Q: A tryptophan on a helix gives this binding site its character, because a second tryptophan, a phenylalanine and a tyrosine join it in an aromatic patch. The target is a GyrI-like small molecule binding domain-containing protein from Bacteroidota.
Target sequence: MFTVKKIKAPVHIYFITQYPFPAGISKAWLELESYISERAGIKFYGVFDGQQYLAGCDSPNKLSVSRESLQEYIIPAGTYLAHTIHNWQDKKELIALTFQRMEEEPGCDKDSEDIEFYRSNTELVCLKSMK
Starting antibody Fv, heavy then light variable domain: VH: EVQLVESGGGLIQPGGSLRLSCVVSGFTIGDSRMSWIRQAPGKGLEWVSVINFFGYIYYADSVKGRFTISRDSSQNTLYLQMNSLRAEDTAVYYCARLTRNSAAWGQGTLVTVSS VL: DIQMTQSPSPLSASVGDRVTITCQASQDIKNILNWYQQKPGKAPKLLIHDASSLQAGVPSRFSGSGSGTDFTFTISSLQPEDIATYYCQQLRSYPYTFGGGTKVEIK
Counting sequentially along each chain, which residues are these, and what surrounds them?

A: The tryptophan is Trp88, and its partners are Trp29, Phe44 and Tyr118. Around them the target offers charge at Glu33, Arg39 and Lys92, greasy Leu30, and a more polar edge with Tyr35, Ser37 and Ser64. Every structure and binding effect discussed here is plausible, but computed rather than measured.

Q: Heavy Phe54, in CDR-H2, sits against that aromatic patch. What does the swap F54V do?

A: It is predicted to be very harmful, so the incumbent stays the starting design. Phe54 packs against all four aromatic residues, and its backbone hydrogen-bonds to Lys92. Val54 still meets Trp29, Phe44 and Tyr118, but loses Trp88 and the Lys92 bond. The likely reason is size: valine is smaller and has no ring to fill the space.

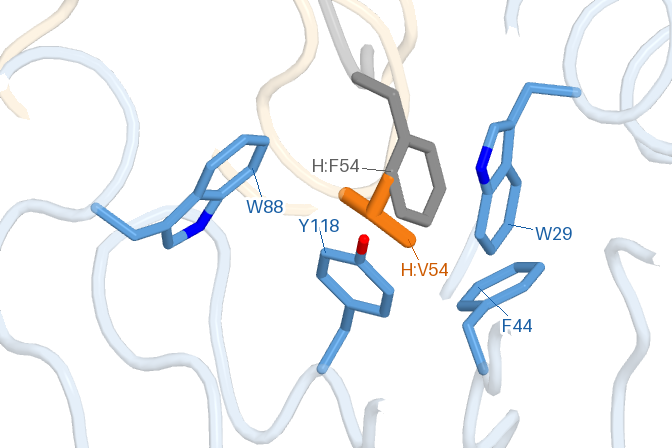
Heavy F54V beside target Trp29, Phe44, Trp88 and Tyr118, with the old side chain gray, the new one orange and the target's residues blue. In every panel, a dashed line is a polar contact in that particular model; only those that persist from model to model count as bonds in the text.

Q: The next step moves to CDR-H3, where heavy Arg100 lies on the target's Tyr35 and Ser64. What about R100H?

A: This design is predicted to bind more tightly and becomes the incumbent. His100 keeps both of those contacts, adds Ser37 and gains a hydrogen bond to Ser64. Perhaps a compact, polar aromatic ring suits a tyrosine flanked by serines better than a long charged chain does.

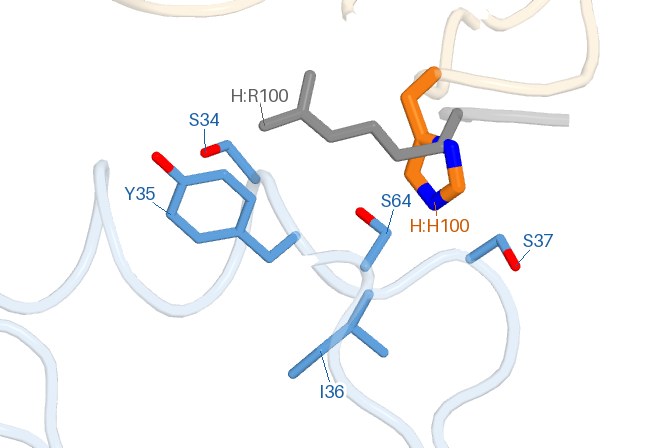
Heavy R100H near target Ser34, Tyr35, Ile36, Ser37 and Ser64.

Q: Now three swaps at once in the heavy chain: R33L in CDR-H1, with F53M and Y56A in CDR-H2. How do they fare?

A: Together they are predicted to bind much more weakly, and the incumbent holds. Arg33 has a salt bridge to the target's Glu33, which Leu33 cannot make, though it packs on Leu30 and Glu33. Met53 keeps Phe53's packing on Glu33, Arg39 and Phe44. Tyr56 spans Ile25, Ser26, Trp29, Leu30 and Lys92, while Ala56 reaches only Ser26. That lost surface may matter, but the trio cannot be separated.

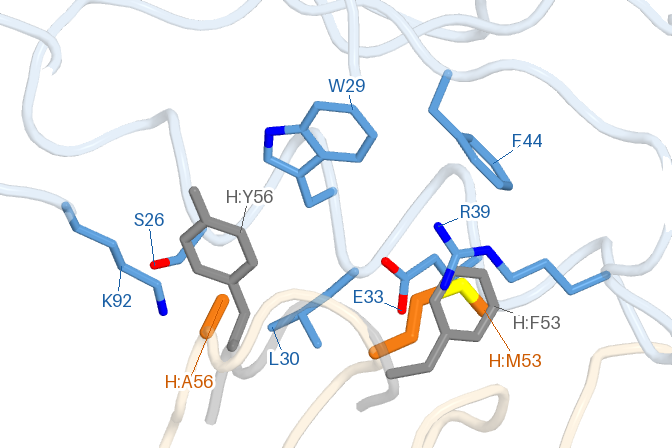
Heavy F53M and Y56A near target Ser26, Trp29, Leu30, Glu33, Arg39, Phe44 and Lys92.

Q: What if heavy G30Y, I57P and H100I go in together?

A: The trio is predicted to be harmful, so nothing carries forward. Tyr30 in CDR-H1 gains packing on Gln89 and Asn121, and Pro57 in CDR-H2, like Ile57, only comes near Leu30. Ile100 keeps Ser37 but gives up Tyr35, Ser64 and the hydrogen bond. Isoleucine's lack of a polar group could contribute, though no single swap can be blamed.

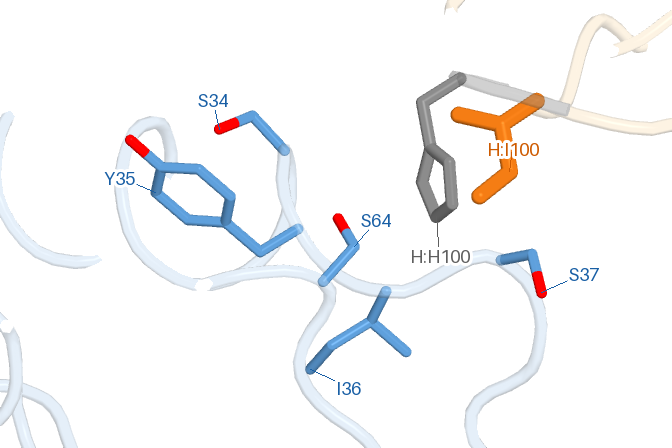
Heavy H100I near target Ser34, Tyr35, Ile36, Ser37 and Ser64.

Q: Back to heavy Phe54. Does a larger aromatic side chain work, as in F54W?

A: No: the swap is predicted to be very harmful, and the incumbent remains. Trp54 still packs on all four aromatic residues and keeps the backbone bond to Lys92, but it loses Glu33. Nearby, Phe53 leaves Glu33 and Phe44, and Arg71 drops its hydrogen bond to Gln89. Tryptophan's extra bulk may be disturbing its neighbours.

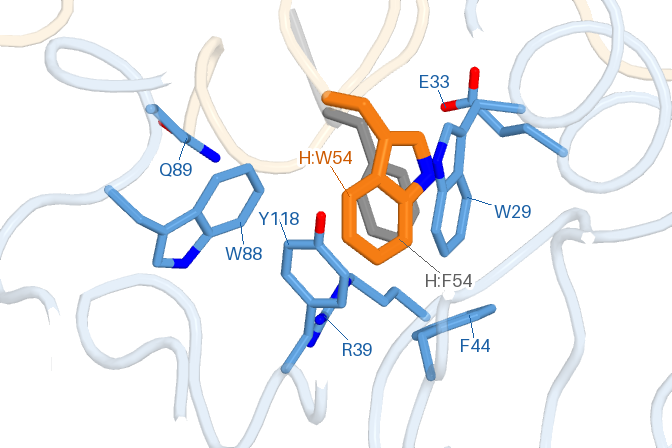
Heavy F54W near target Trp29, Glu33, Arg39, Phe44, Trp88, Gln89 and Tyr118.

Q: And a more polar CDR-H2 tip, with heavy F53Y, F54N and G55D combined?

A: It is predicted to bind much more weakly than the incumbent, which stays. In the incumbent, Phe53 lies on Glu33, Arg39 and Phe44, Phe54 fills the aromatic patch, and Gly55 only approaches Gln89 and Lys92. The model gives no reliable placement for the three new residues, so their contacts cannot be read. Small, polar asparagine looks poorly matched to an aromatic patch, but that is an inference about one part of a bundle.

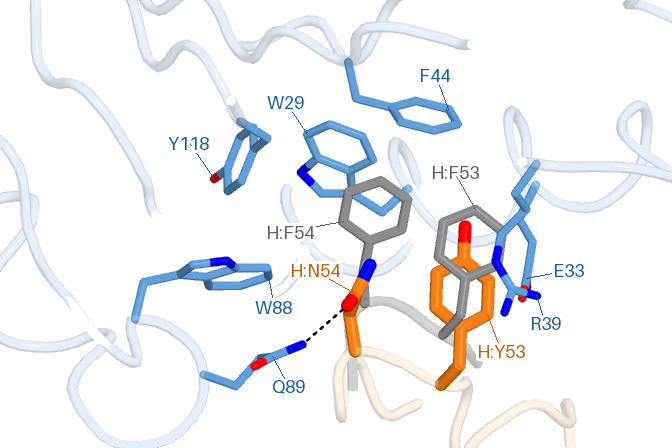
Heavy F53Y and F54N near target Trp29, Glu33, Arg39, Phe44, Trp88, Gln89 and Tyr118.

Q: This step spans both chains: heavy G30P and V50G, with light Y96R. What happens?

A: The combination is predicted to be very harmful, leaving the incumbent in place. Pro30 gains a backbone hydrogen bond to Gln89. Val50, in CDR-H2, is only close to Leu30, and Gly50 has no lasting contact. In CDR-L3, Tyr96 sits at the fringe of Ser34, and Arg96 at that of Glu33. Elsewhere, Phe54 loses Tyr118 and Tyr56 loses Leu30. Those losses may weaken the greasy contact, but the swap behind them is unknown.

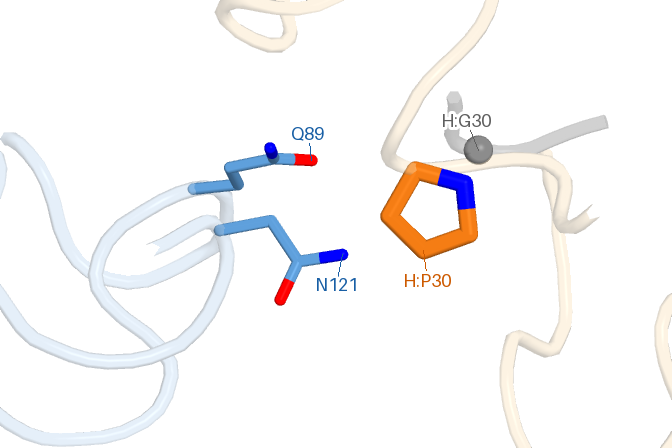
Heavy G30P near target Gln89 and Asn121.

Q: What about heavy D31N and Y56F together with light Y94A?

A: Predicted to bind more weakly, this trio is not kept. Asn31 in CDR-H1 retains Asp31's hydrogen bond to the target's Asn121. Phe56 keeps most of Tyr56's packing but loses Leu30. In CDR-L3, Tyr94 packs on Leu30, whereas Ala94 has only a backbone hydrogen bond to Lys27. Alanine's small size may cost some contact there, but the three effects remain entangled.

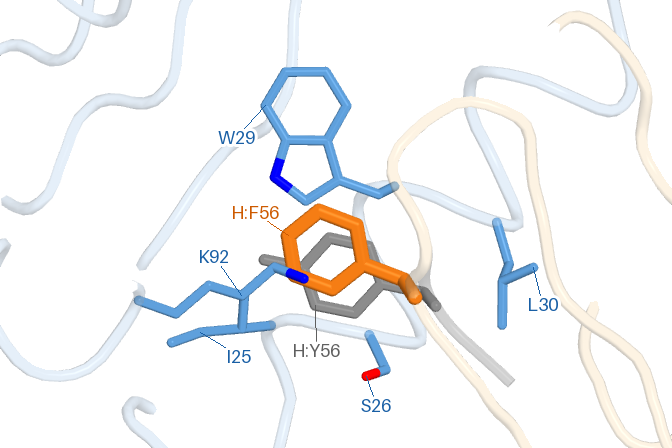
Heavy Y56F near target Ile25, Ser26, Trp29, Leu30 and Lys92.

Q: Heavy Tyr56 has the target's Lys92 within reach. Does a negative charge help, as in Y56E alone?

A: The swap is predicted to be harmful, and the incumbent is unchanged. Glu56 comes only marginally close to Lys92 and gives up the packing on Ile25, Ser26, Trp29 and Leu30. The whole binder also shifts in the model, so other contact changes are hard to assign. A likely reason is that glutamate has no ring to replace the tyrosine's broad contact.

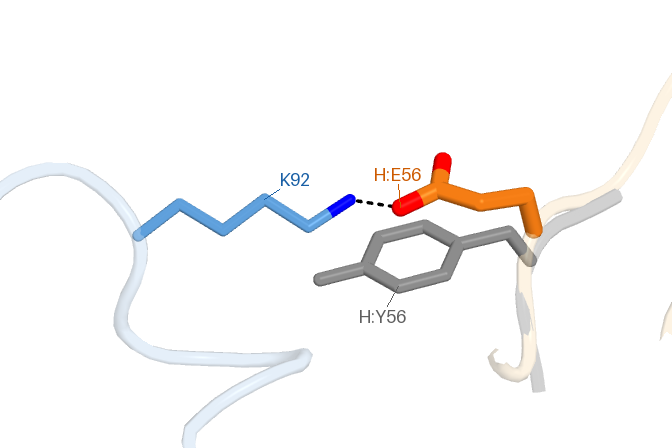
Heavy Y56E near target Lys92, with the old binder laid onto the new pose.

Q: Next come heavy R33L, N52S and N101D. How does this set compare?

A: It is predicted to bind more tightly, so all three swaps enter the incumbent. Leu33 gives up Arg33's salt bridge to Glu33 and packs on Leu30, Glu33 and Ser34. Ser52, in CDR-H2, hydrogen-bonds to Glu33, where Asn52 only packed. Asp101, in CDR-H3, trades a hydrogen bond to Ser37 for packing on Ser64. Meanwhile the unchanged Asp31 forms a salt bridge with Arg39, an attraction of opposite charges that may help. Credit belongs to the set, not to any one member.

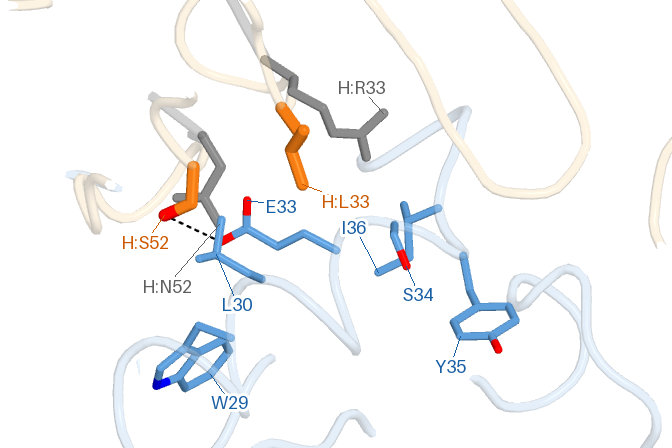
Heavy R33L and N52S near target Trp29, Leu30, Glu33, Ser34, Tyr35 and Ile36.

Q: The light chain's Ile32, in CDR-L1, lies at the margin of Tyr35. What does I32H do?

A: It is predicted to be helpful, and His32 joins the incumbent. Ile32 hardly meets Tyr35, whereas His32 packs against it. The heavy chain's Thr99 loses its packing on Ser34 in exchange. An aromatic ring is plausibly a better partner for tyrosine than isoleucine is.

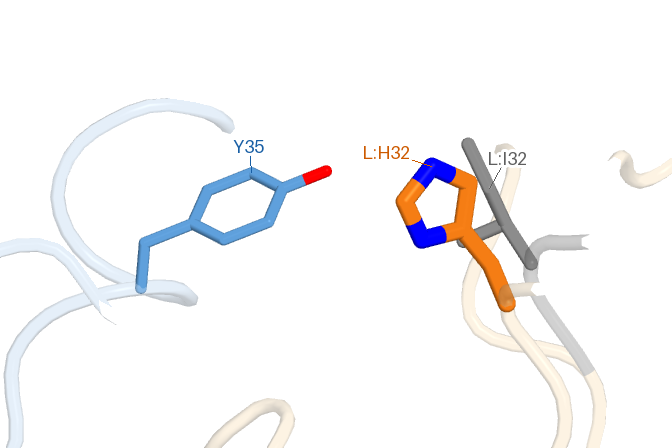
Light I32H beside target Tyr35.

Q: Suppose heavy L33R restores the arginine, alongside F53Y and H100M?

A: The result is predicted to be very harmful, so the incumbent keeps Leu33, Phe53 and His100. Arg33 packs on Ser34 but does not recover a salt bridge to Glu33. Tyr53 has the same listed contacts as Phe53. Met100 still packs on Ser34 and Tyr35 but loses His100's hydrogen bonds to Ser34. Methionine is a poor hydrogen-bonder, which may contribute, though the swaps were not tested apart.

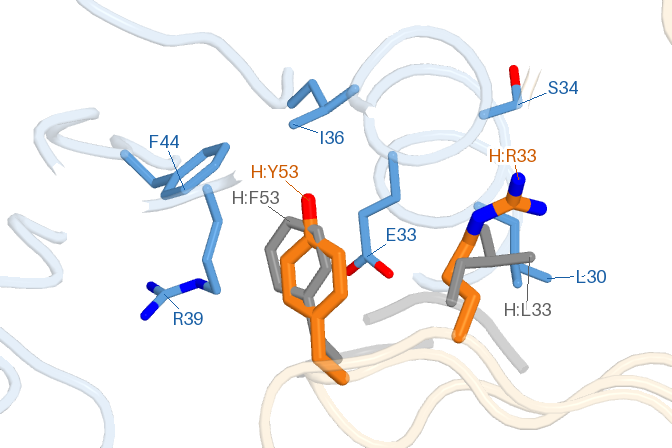
Heavy L33R and F53Y near target Leu30, Glu33, Ser34, Ile36, Arg39 and Phe44.

Q: Heavy Ser52 arrived as part of a set. What does S52N show on its own?

A: Reverting it is predicted to be harmful, and Ser52 stays. Asn52 keeps the packing on Leu30 and the hydrogen bond to Glu33, and even adds packing on Glu33. Around it, Phe54's backbone loses a bond to Glu33 while Phe53's gains one to Gln89. These contacts do not explain the result clearly; asparagine's larger size is one possibility.

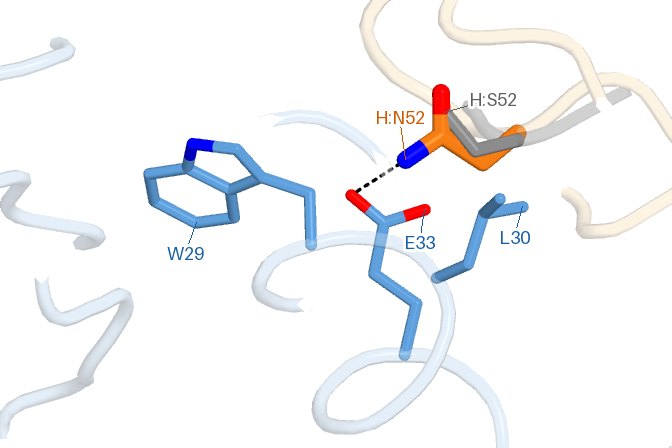
Heavy S52N near target Trp29, Leu30 and Glu33.

Q: And heavy F54T and Y56F with light Y94R?

A: This trio is predicted to bind much more weakly, and the incumbent survives. Thr54 hydrogen-bonds to Glu33 and keeps Trp29 and Trp88, but loses Phe44 and Tyr118. Phe56 preserves Tyr56's listed packing. Arg94 still packs on Leu30 without Tyr94's hydrogen bond to that residue's backbone. Threonine's small, non-aromatic side chain may underfill the patch, but the bundle leaves its share uncertain.

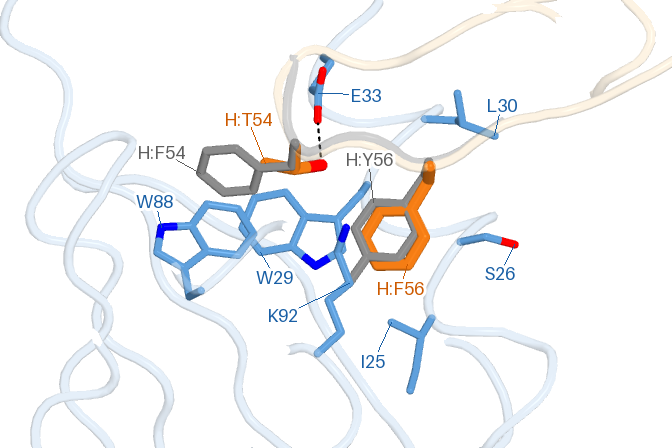
Heavy F54T and Y56F near target Ile25, Ser26, Trp29, Leu30, Glu33, Trp88 and Lys92.

Q: Leu30 lies close to heavy Ser52. Would a greasy side chain do better there, as in S52L?

A: It is predicted to be very harmful, so Ser52 is retained. Leu52 packs on Trp29, Leu30 and Glu33, but its side chain cannot replace serine's hydrogen bond to Glu33. Losing that polar link beside a charged residue is a plausible cause, even with more packing.

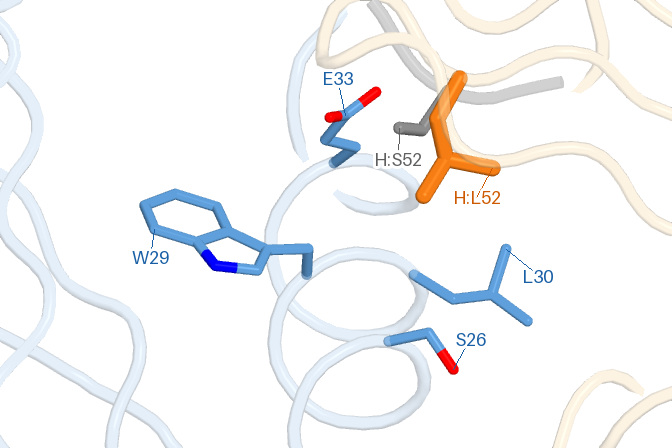
Heavy S52L near target Ser26, Trp29, Leu30 and Glu33.

Q: Which design stands at the end, and how does it differ from the start?

A: The overall best is the incumbent with heavy R33L, N52S, R100H and N101D plus light I32H. It is predicted to bind much more tightly than the starting design.
Final antibody Fv, heavy then light variable domain: VH: EVQLVESGGGLIQPGGSLRLSCVVSGFTIGDSLMSWIRQAPGKGLEWVSVISFFGYIYYADSVKGRFTISRDSSQNTLYLQMNSLRAEDTAVYYCARLTHDSAAWGQGTLVTVSS VL: DIQMTQSPSPLSASVGDRVTITCQASQDIKNHLNWYQQKPGKAPKLLIHDASSLQAGVPSRFSGSGSGTDFTFTISSLQPEDIATYYCQQLRSYPYTFGGGTKVEIK

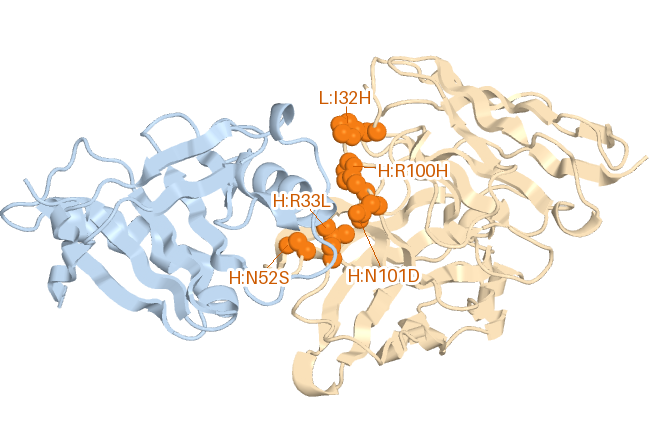
The whole final complex, with the target pale blue, the binder pale orange and the side chains that differ from the start as orange spheres.

Q: So what does this target want from a binder?

A: The predictions favor phenylalanine at heavy 54, set into the patch of Trp29, Phe44, Trp88 and Tyr118. Valine and tryptophan each fail there alone, so both ring and size seem to count. Heavy 56 favors tyrosine over glutamate; alanine and phenylalanine appear only in losing bundles, so their own effects are open.

At heavy 52, a small polar serine beside Glu33 is favored over both asparagine and leucine. At heavy 100, histidine beats arginine near Tyr35 and the serines, while isoleucine and methionine lose only in company. At light 32, histidine is favored over isoleucine against Tyr35.

Other lessons are softer. Leucine at heavy 33 appears in one winning set and one losing set, and restoring arginine coincides with a loss, so its own value is unresolved. Asp101 also rests on a set. Heavy Asp31, facing Arg39 and Asn121, heavy Phe53 and light Tyr94 are sensible to keep, since their replacements appear only in losing bundles, but none is proven essential. What to avoid is clearest at three places: resizing Phe54, putting a negative charge at heavy 56, and enlarging Ser52.